Designing an antibody Fv against a bacterial DUF3768 domain-containing protein

The target is a bacterial DUF3768 domain-containing protein: MTSPTPPSSLSRLAEQNDAFRKGLPDSPALKGQRVHTRGVDAFGLEIVLDIWARVRRFDQFTDGNDPHGEHDFGSFVHPVAGKIFWKIDYYDRDYHMGSDDPCDPDQTRRVLTVLLAEEY

The starting Fv, numbered sequentially along each chain: VH: QVQLVQSGAEVKKPGSSVKVSCKASGGTFSDQHIHWVRQAPGQGLEWMGIIAHSIAFTYYNQRFKGRVTITADESTSTAYMELSSLRSEDTAVYYCARRRDGDESPLLLSVWGQGTLVTVSS VL: DIVMTQTPLSLSVTPGQPASISCRSSQSLLFSDGSYRLHWYLQKPGQSPQLLIYEASNRFSGVPDRFSGSGSGTDFTLKISRVEAEDVGVYYCMQNVLTPFTFGQGTKLEIK

The two are predicted to dock like this:
């Protein structure tokens, strides 16, 4: 029997992570949570929303910040909040353990976290 | 410029829920935030919360957290506010509001819907 | 919550005369970009609020130049140099520097 010839796991994973990060609320195939830390929240709503907009628009992946090409981490300097990190972690359906196959959206739950660099 | 058109007036019993709609037309909807503000008869204005639908983000005034849910449907350019466990003091005109396209201040309430009267009577 | 206190709560003005409305906040409305996130609205009878002044002193488009705003820190003023009949309504100051965003209790302007 034929197994499908999957795309590169890194290429597929990067596309999924970009879609989750940039996606409209409730991307049907990619499930998870999008959260920010108390440290980010403390800047107030206008700054929090600007930080999230910059996370959504982020496209500056380099060998230094994305050495494996997964698009699961990035950083930028916010003019008010300072250096911001964002990251995507892969969990099983119950958020108990890591996903066995991050490329499989049915068994994977993503958590996108936006945080201050000092909180990392 | 964008205009916000809200659903019609509602009469509700205590303990029930109401869902008010706010349809945007004539402007951009993407990346815009929709706020909800209410005004009890003869009273001032009270901010209820905001949705930034493009990033799946909501923020509620703590006074309403647990009873208010704000959602949006980008395909119809419509935001919704649902208030549950209604009480007589929830009788108010409910407004949606957002920033006008081109305004520099991102959270400015420069465009307002016409308001929706919700009457809660026992 | 930031409390916004307006004075006076009611104002009766002869047409052509000036009017002044004060708004005091319980804490500074200074935003990180150096502006004050204090805005003035007019709600005419039976209408939705409309923006008059944003960031303390900037007239919103279409607002007559007889309206002006000033102030800093916690003390802000809306002035109407010559009140006209169309200026009747309730004036609100509003802050959006910290959530929940809050309004003053309103100042009702009437014509004598």
């Amino acid at each position: 029997m034929t197994s499908p010839t999957p795309p590169s796991s890194l290429s597929r994973l990067a596309e999924q992570n970009d879609a989750f990060r940039k996606g409209l609320p409730d991307s049907p195939a990619l499930k998870g949570q999008r959260v920010h830390t108390r440290g980010v929240d403390a800047f107030g709503l206008e700054i929090v929303l600007d930080i999230w907009a910059r996370v959504r628009r982020f496209d500056q992946f380099t060998d230094g910040n994305d050495p494996h090409g997964e698009h699961d981490f990035g950083s930028f300097v916010h003019p008010v909040a300072g250096k911001i990190f964002w990251k995507i972690d892969y969990y099983d359906r119950d958020y108990h353990m890591g996903s066995d196959d991050p490329c499989d959206p049915d068994q994977t739950r993503r958590v996108l976290t936006v945080l201050l660099a000092e909180e990392y | 410029q964008v205009q916000l058109v809200q659903s019609g007036a509602e009469v509700k019993k205590p303990g029930s829920s109401v869902k008010v709609s706010c349809k945007a037309s004539g402007g951009t909807f993407s990346d815009q935030h929709i706020h909800w503000v209410r005004q009890a008869p003869g009273q001032g204005l009270e901010w209820m919360g905001i949705i930034a639908h493009s990033i799946a983000f909501t923020y509620y005034n703590q006074r309403f957290k647990g009873r208010v849910t704000i959602t949006a449907d980008e395909s119809t350019s419509t935001a919704y506010m649902e208030l549950s466990s209604l009480r007589s003091e929830d009788t108010a005109v409910y407004y949606c509001a957002r920033r006008r396209d081109g305004d520099e201040s991102p959270l400015l309430l420069s465009v307002w819907g016409q308001g929706t009267l919700v009457t809660v009577s026992s | 919550d930031i409390v916004m206190t307006q004075t006076p709560l009611s104002l009766s003005v002869t047409p052509g005369q000036p009017a002044s409305i004060s708004c005091r906040s319980s804490q500074s409305l200074l935003f990180s970009d150096g502006s004050y996130r204090l805005h003035w609205y007019l709600q005419k009878p039976g209408q939705s609020p409309q923006l008059l002044i944003y960031e303390a002193s900037n007239r919103f488009s279409g607002v007559p130049d007889r309206f002006s705003g000033s102030g800093s820190g916690t003390d802000f003023t809306l002035k109407i140099s010559r009140v006209e009949a169309e200026d009747v309504g309730v004036y609100y100051c509003m802050q959006n520097v910290l959530t929940p965003f809050t309004f003053g209790q309103g100042t009702k302007l009437e014509i004598k």

Every structure, gain, loss and tie described here is computed, not measured.

The first mutant has aspartate in place of heavy-chain Ile50, which rests on target Leu45, and serine in place of light-chain Phe31, which covers target Glu46 and Ile47. It is predicted to bind far more weakly than the starting design. No reliable pose emerges, but putting a charge beside a leucine and removing an aromatic cover could each spoil hydrophobic packing.

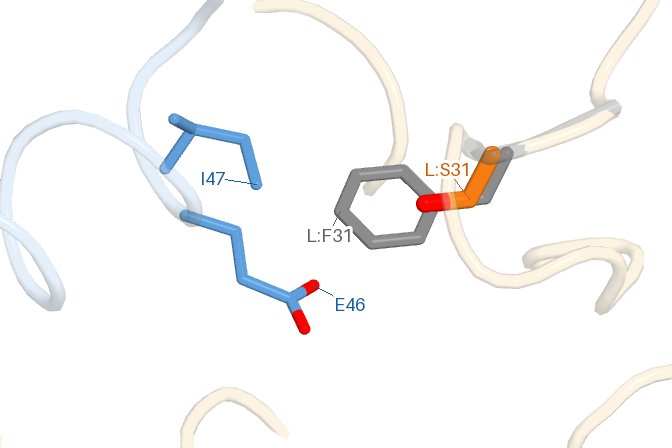
Serine in place of light-chain Phe31, overlaid on the earlier pose near target Glu46 and Ile47, with the old side chain gray, the new one orange and the target blue. These views use one predicted model apiece and draw its polar contacts as dashes; a bond that most other predictions lack is treated as absent in the text.

Next come asparagine in place of heavy-chain Tyr59 and methionine in place of light-chain Thr99. Both original residues touch target Leu45. The pair is predicted to be severely damaging. The binding geometry is uncertain, so disturbed packing around Leu45 is only a plausible explanation.

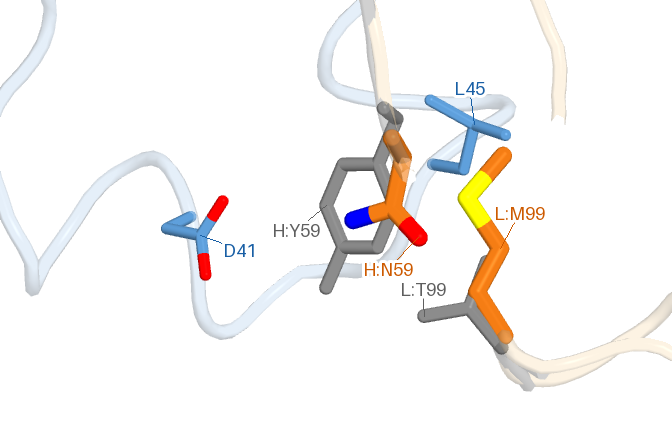
Methionine in place of light-chain Thr99 and asparagine in place of heavy-chain Tyr59, overlaid on the earlier pose near target Asp41 and Leu45.

Again from the start, the heavy chain takes tryptophan in place of Ile50, against target Leu45, and phenylalanine in place of Ala56, against target Pro25. This comes out far behind in the prediction. The Fv cannot be placed with confidence; one or both rings may be too bulky.

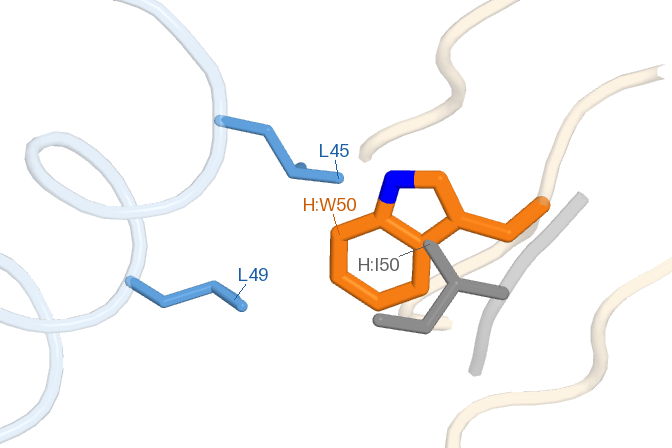
Tryptophan in place of heavy-chain Ile50, with target Leu45 and Leu49.

In the light chain, tyrosine goes in place of Ser32, which touches target Val80, and lysine in place of Ser35, which has no lasting target contact. The mutant is predicted to bind more tightly and becomes the current lead. Tyr32 reaches target Ile47 as well as Val80, while Lys35 finds no partner. The ring's wider hydrophobic coverage probably outweighs the contacts lost between heavy-chain Phe57 and target Val48 and between heavy-chain Tyr59 and target Leu45, though neither change is tested alone.

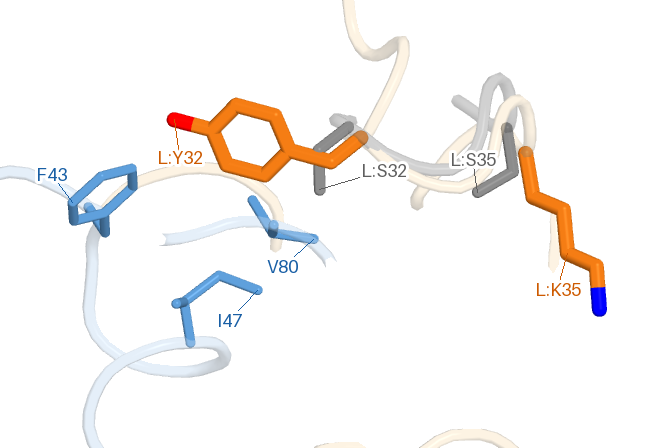
Tyrosine in place of light-chain Ser32 and lysine in place of light-chain Ser35, with target Phe43, Ile47 and Val80.

The next mutant puts tyrosine in place of heavy-chain Phe57, which lies against target His36, Leu45 and Leu49. Its light chain has valine in place of Tyr32, on target Ile47 and Val80, and tyrosine in place of Arg37, which forms a salt bridge with target Glu46. Together they are predicted to destabilize the complex. The pose shifts: Tyr57 hydrogen-bonds to the Leu45 backbone but leaves Leu49, Val32 trades Ile47 for target Pro79, and Tyr37 holds nothing steadily. Glu46 loses both its salt bridge and its packing against heavy-chain Pro106 and Leu107, a likely cost.

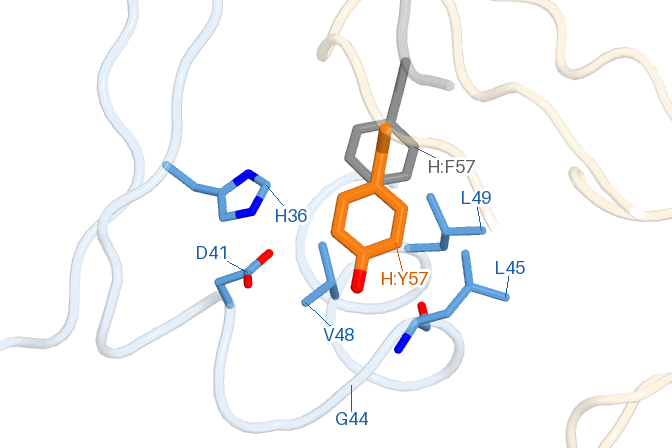
Tyrosine in place of heavy-chain Phe57, with target His36, Leu45, Val48 and Leu49.

Leucine in place of heavy-chain Ile50 is paired with asparagine in place of heavy-chain Leu107. Both originals contact target Leu45, and Leu107 also meets target Glu46. Weaker binding is predicted. Leu50 keeps its contact, whereas Asn107 only grazes the target, suggesting that a small polar group fills this space poorly.

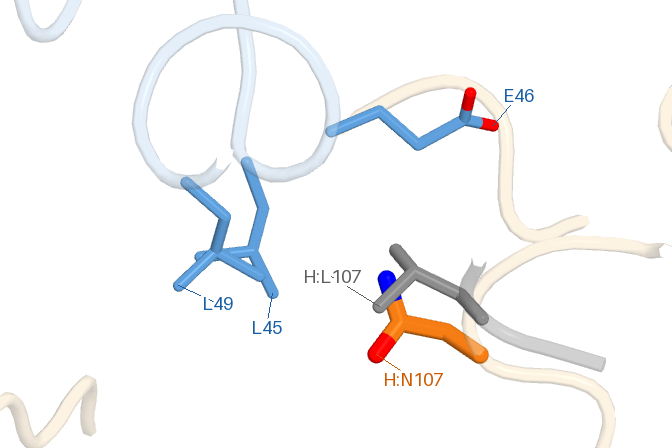
Asparagine in place of heavy-chain Leu107, with target Leu45, Glu46 and Leu49.

Another heavy-chain pair is leucine in place of Ile55, which sits on target Trp52 and Arg56, and lysine in place of Pro106, beside target Glu46. It comes out ahead in the prediction and becomes the current lead. Leu55 adds target Leu49 and Ala53, while Lys106 lies against Glu46 without a salt bridge. Heavy-chain Phe57 gains target Val48 and Trp52, and heavy-chain Tyr59 regains target Leu45, although heavy-chain His33 slips from Leu49. Leucine's branching may fit this helix better, but the lysine could also contribute.

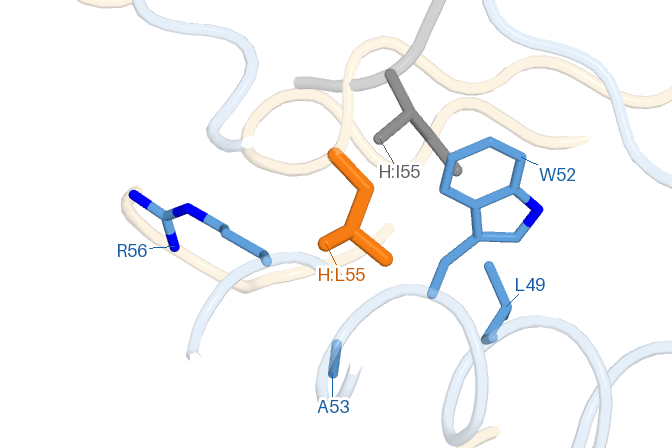
Leucine in place of heavy-chain Ile55, with target Leu49, Trp52, Ala53 and Arg56.

Now the heavy chain receives phenylalanine in place of His33, which just brushes target Leu49, and asparagine in place of Asp101, which has no steady partner. Phenylalanine also goes in place of light-chain Tyr32, now resting on target Phe43, Ile47 and Val80. The combination is predicted to be damaging. Phe33 settles on Leu49, Phe32 keeps the tyrosine's contacts and Asn101 stays unengaged. Heavy-chain Lys106 leaves target Glu46, but the contacts offer no clear explanation.

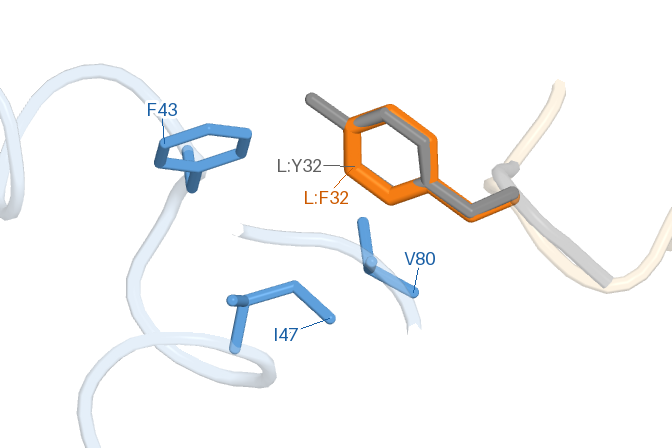
Phenylalanine in place of light-chain Tyr32, with target Phe43, Ile47 and Val80.

Histidine in place of heavy-chain Lys106, on target Glu46, comes with two light-chain changes: valine in place of Tyr32, on target Phe43, Ile47 and Val80, and tryptophan in place of Phe101, on target Leu45. These are predicted to be tolerated, roughly tying with the current lead, which stays. His106 disengages, Val32 keeps only Val80, and Trp101 still meets Leu45. The larger ring, or renewed contact between heavy-chain His33 and target Leu49, may offset the losses.

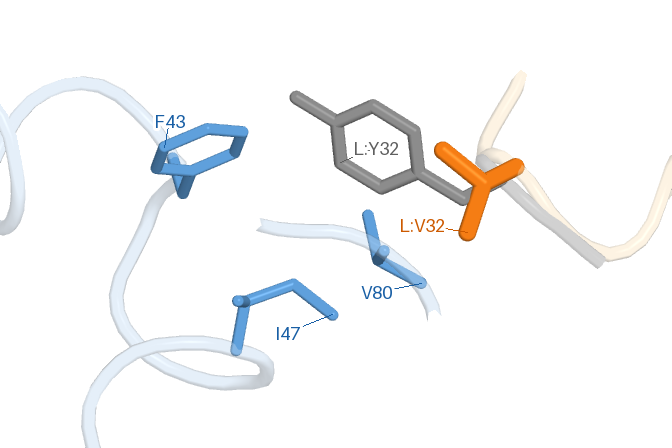
Valine in place of light-chain Tyr32, with target Phe43, Ile47 and Val80.

The following mutant has tyrosine in place of heavy-chain His33, which skims target Leu49, and asparagine in place of heavy-chain Phe57, which spans target His36, Leu45, Val48, Leu49 and Trp52. The prediction puts it behind. In a shifted pose, both new residues rest only on Leu49. Asparagine probably cannot replace the ring's broad nonpolar surface.

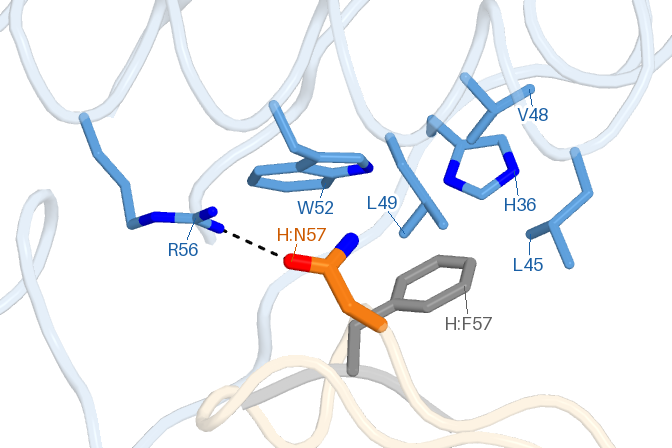
Asparagine in place of heavy-chain Phe57, with target His36, Leu45, Val48, Leu49 and Trp52.

Arginine goes in place of heavy-chain Asp31, which initially paired with target Arg56 but now lacks a steady contact, and valine in place of light-chain Thr99, on target Leu45. This mutant is predicted to bind more weakly. Arg31 forms a salt bridge with target Asp26 and a hydrogen bond to the backbone of target Lys22, and Val99 retains Leu45. However, Arg31 also lies against the like-charged Arg56, and heavy-chain Phe57 loses target Leu49 and Trp52. Repulsion and poorer packing may outweigh the new bonds.

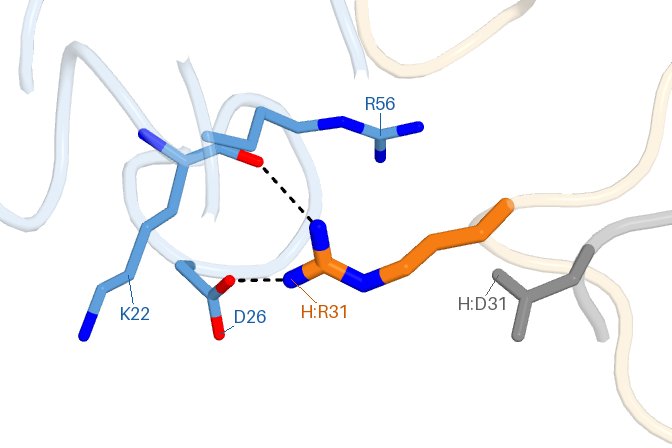
Arginine in place of heavy-chain Asp31, with target Lys22, Asp26 and Arg56.

The heavy chain next takes proline in place of His33 and glycine in place of Ala56, which lightly touch target Leu49 and Arg34 respectively. Phenylalanine goes in place of light-chain Tyr32, on target Phe43, Ile47 and Val80. The set is predicted to destabilize the complex greatly. Contacts hardly change: Pro33 grazes Leu49, Gly56 loses a marginal touch and Phe32 keeps the same partners. Proline and glycine may instead disturb the loop backbones.

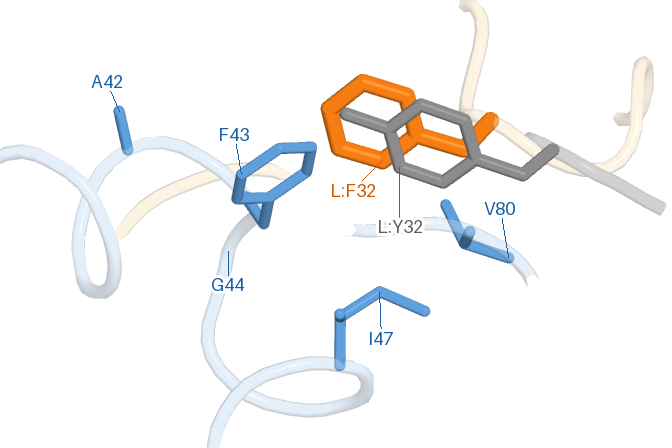
Phenylalanine in place of light-chain Tyr32, with target Ala42, Phe43, Gly44, Ile47 and Val80.

Tryptophan in place of heavy-chain Leu55, which contacts target Leu49, Trp52, Ala53 and Arg56, accompanies asparagine in place of light-chain Phe31, on target Glu46 and Ile47. They come out behind in the prediction. Trp55 retains only Trp52, and Asn31 exchanges packing for a hydrogen bond to Glu46. The tryptophan seems too large for its niche, and the new bond may not repay the lost surface.

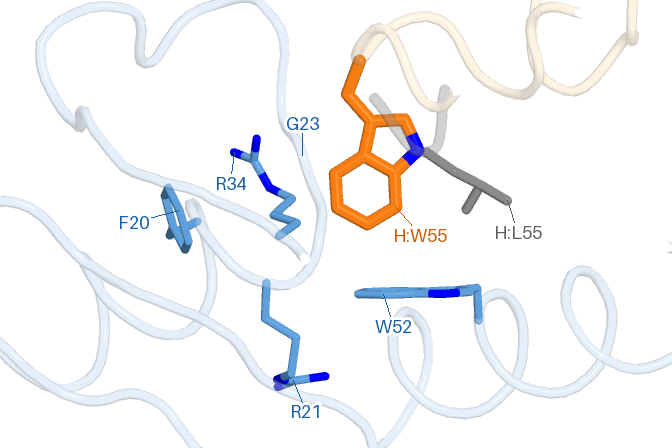
Tryptophan in place of heavy-chain Leu55, with the old binder overlaid on the new pose near target Phe20, Arg21, Arg34 and Trp52.

Three heavy-chain changes affect residues without steady target contacts: methionine in place of Ile34, proline in place of His53 and aspartate in place of Gly102. They are predicted to be advantageous, and this mutant becomes the current lead. None of the new residues engages the target, but heavy-chain His33 returns to target Leu49. An indirect effect on loop shape is plausible, with no single change identifiable as the cause.

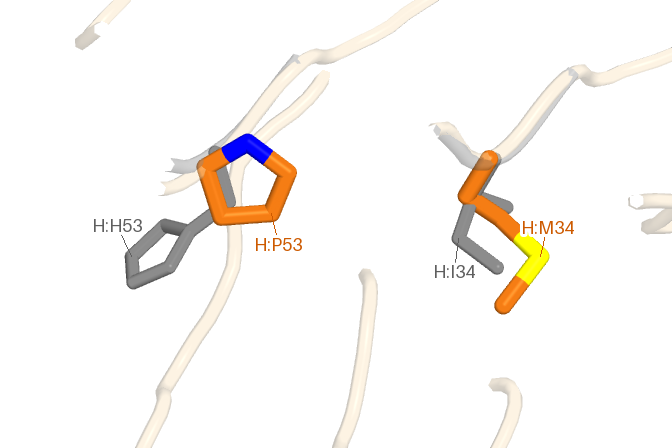
Methionine in place of heavy-chain Ile34 and proline in place of heavy-chain His53.

Proline in place of heavy-chain His33, now against target Leu49, is combined with threonine in place of light-chain Asn96, which has no lasting target contact. Much weaker binding is predicted. Pro33 scarcely reaches Leu49, and Thr96 remains unengaged. Both Pro33 mutants fare very badly, suggesting that this backbone accommodates proline poorly, although neither isolates it.

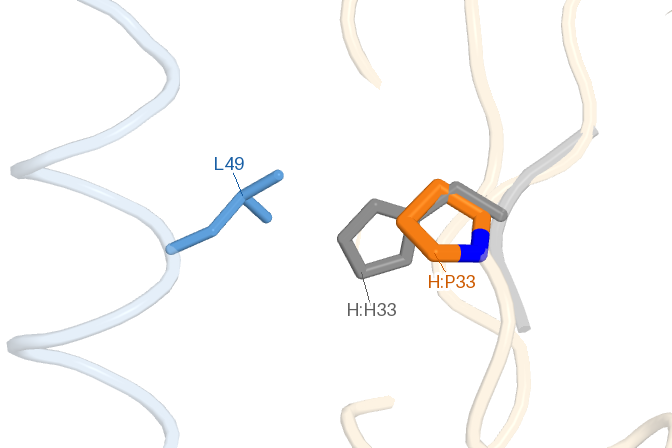
Proline in place of heavy-chain His33, with target Leu49.

The best design overall carries heavy-chain Met34, Pro53, Leu55, Asp102 and Lys106 with light-chain Tyr32 and Lys35. Its interface is confidently modelled, and it is predicted to bind far more tightly than the start.

Its sequence is: VH: QVQLVQSGAEVKKPGSSVKVSCKASGGTFSDQHMHWVRQAPGQGLEWMGIIAPSLAFTYYNQRFKGRVTITADESTSTAYMELSSLRSEDTAVYYCARRRDDDESKLLLSVWGQGTLVTVSS VL: DIVMTQTPLSLSVTPGQPASISCRSSQSLLFYDGKYRLHWYLQKPGQSPQLLIYEASNRFSGVPDRFSGSGSGTDFTLKISRVEAEDVGVYYCMQNVLTPFTFGQGTKLEIK

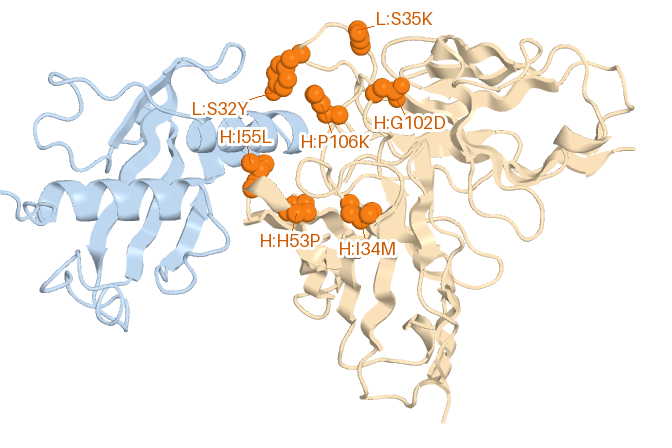
The final complex, with the target pale blue, the binder pale orange and side chains that differ from the start as orange spheres.

The predictions favor close hydrophobic packing along the target helix from Leu45 to Arg56. Target Leu45 is surrounded by heavy-chain Trp47, Ile50, Phe57 and Tyr59 and light-chain Thr99 and Phe101. In the heavy chain, the preferred pattern is a nonpolar ring at 57, medium aliphatic side chains at 50, 55 and 107, and histidine at 33. In the light chain, it is aromatic rings at 31 and 32 over target Ile47 and Val80, though valine at 32 is tolerated in one combination, and arginine at 37 to pair with target Glu46.

The predictions disfavor small polar replacements at these packing sites, tryptophan at heavy-chain 50 or 55, proline at heavy-chain 33, and a positive charge beside target Arg56. Because every mutant combines changes, each of these preferences remains an inference.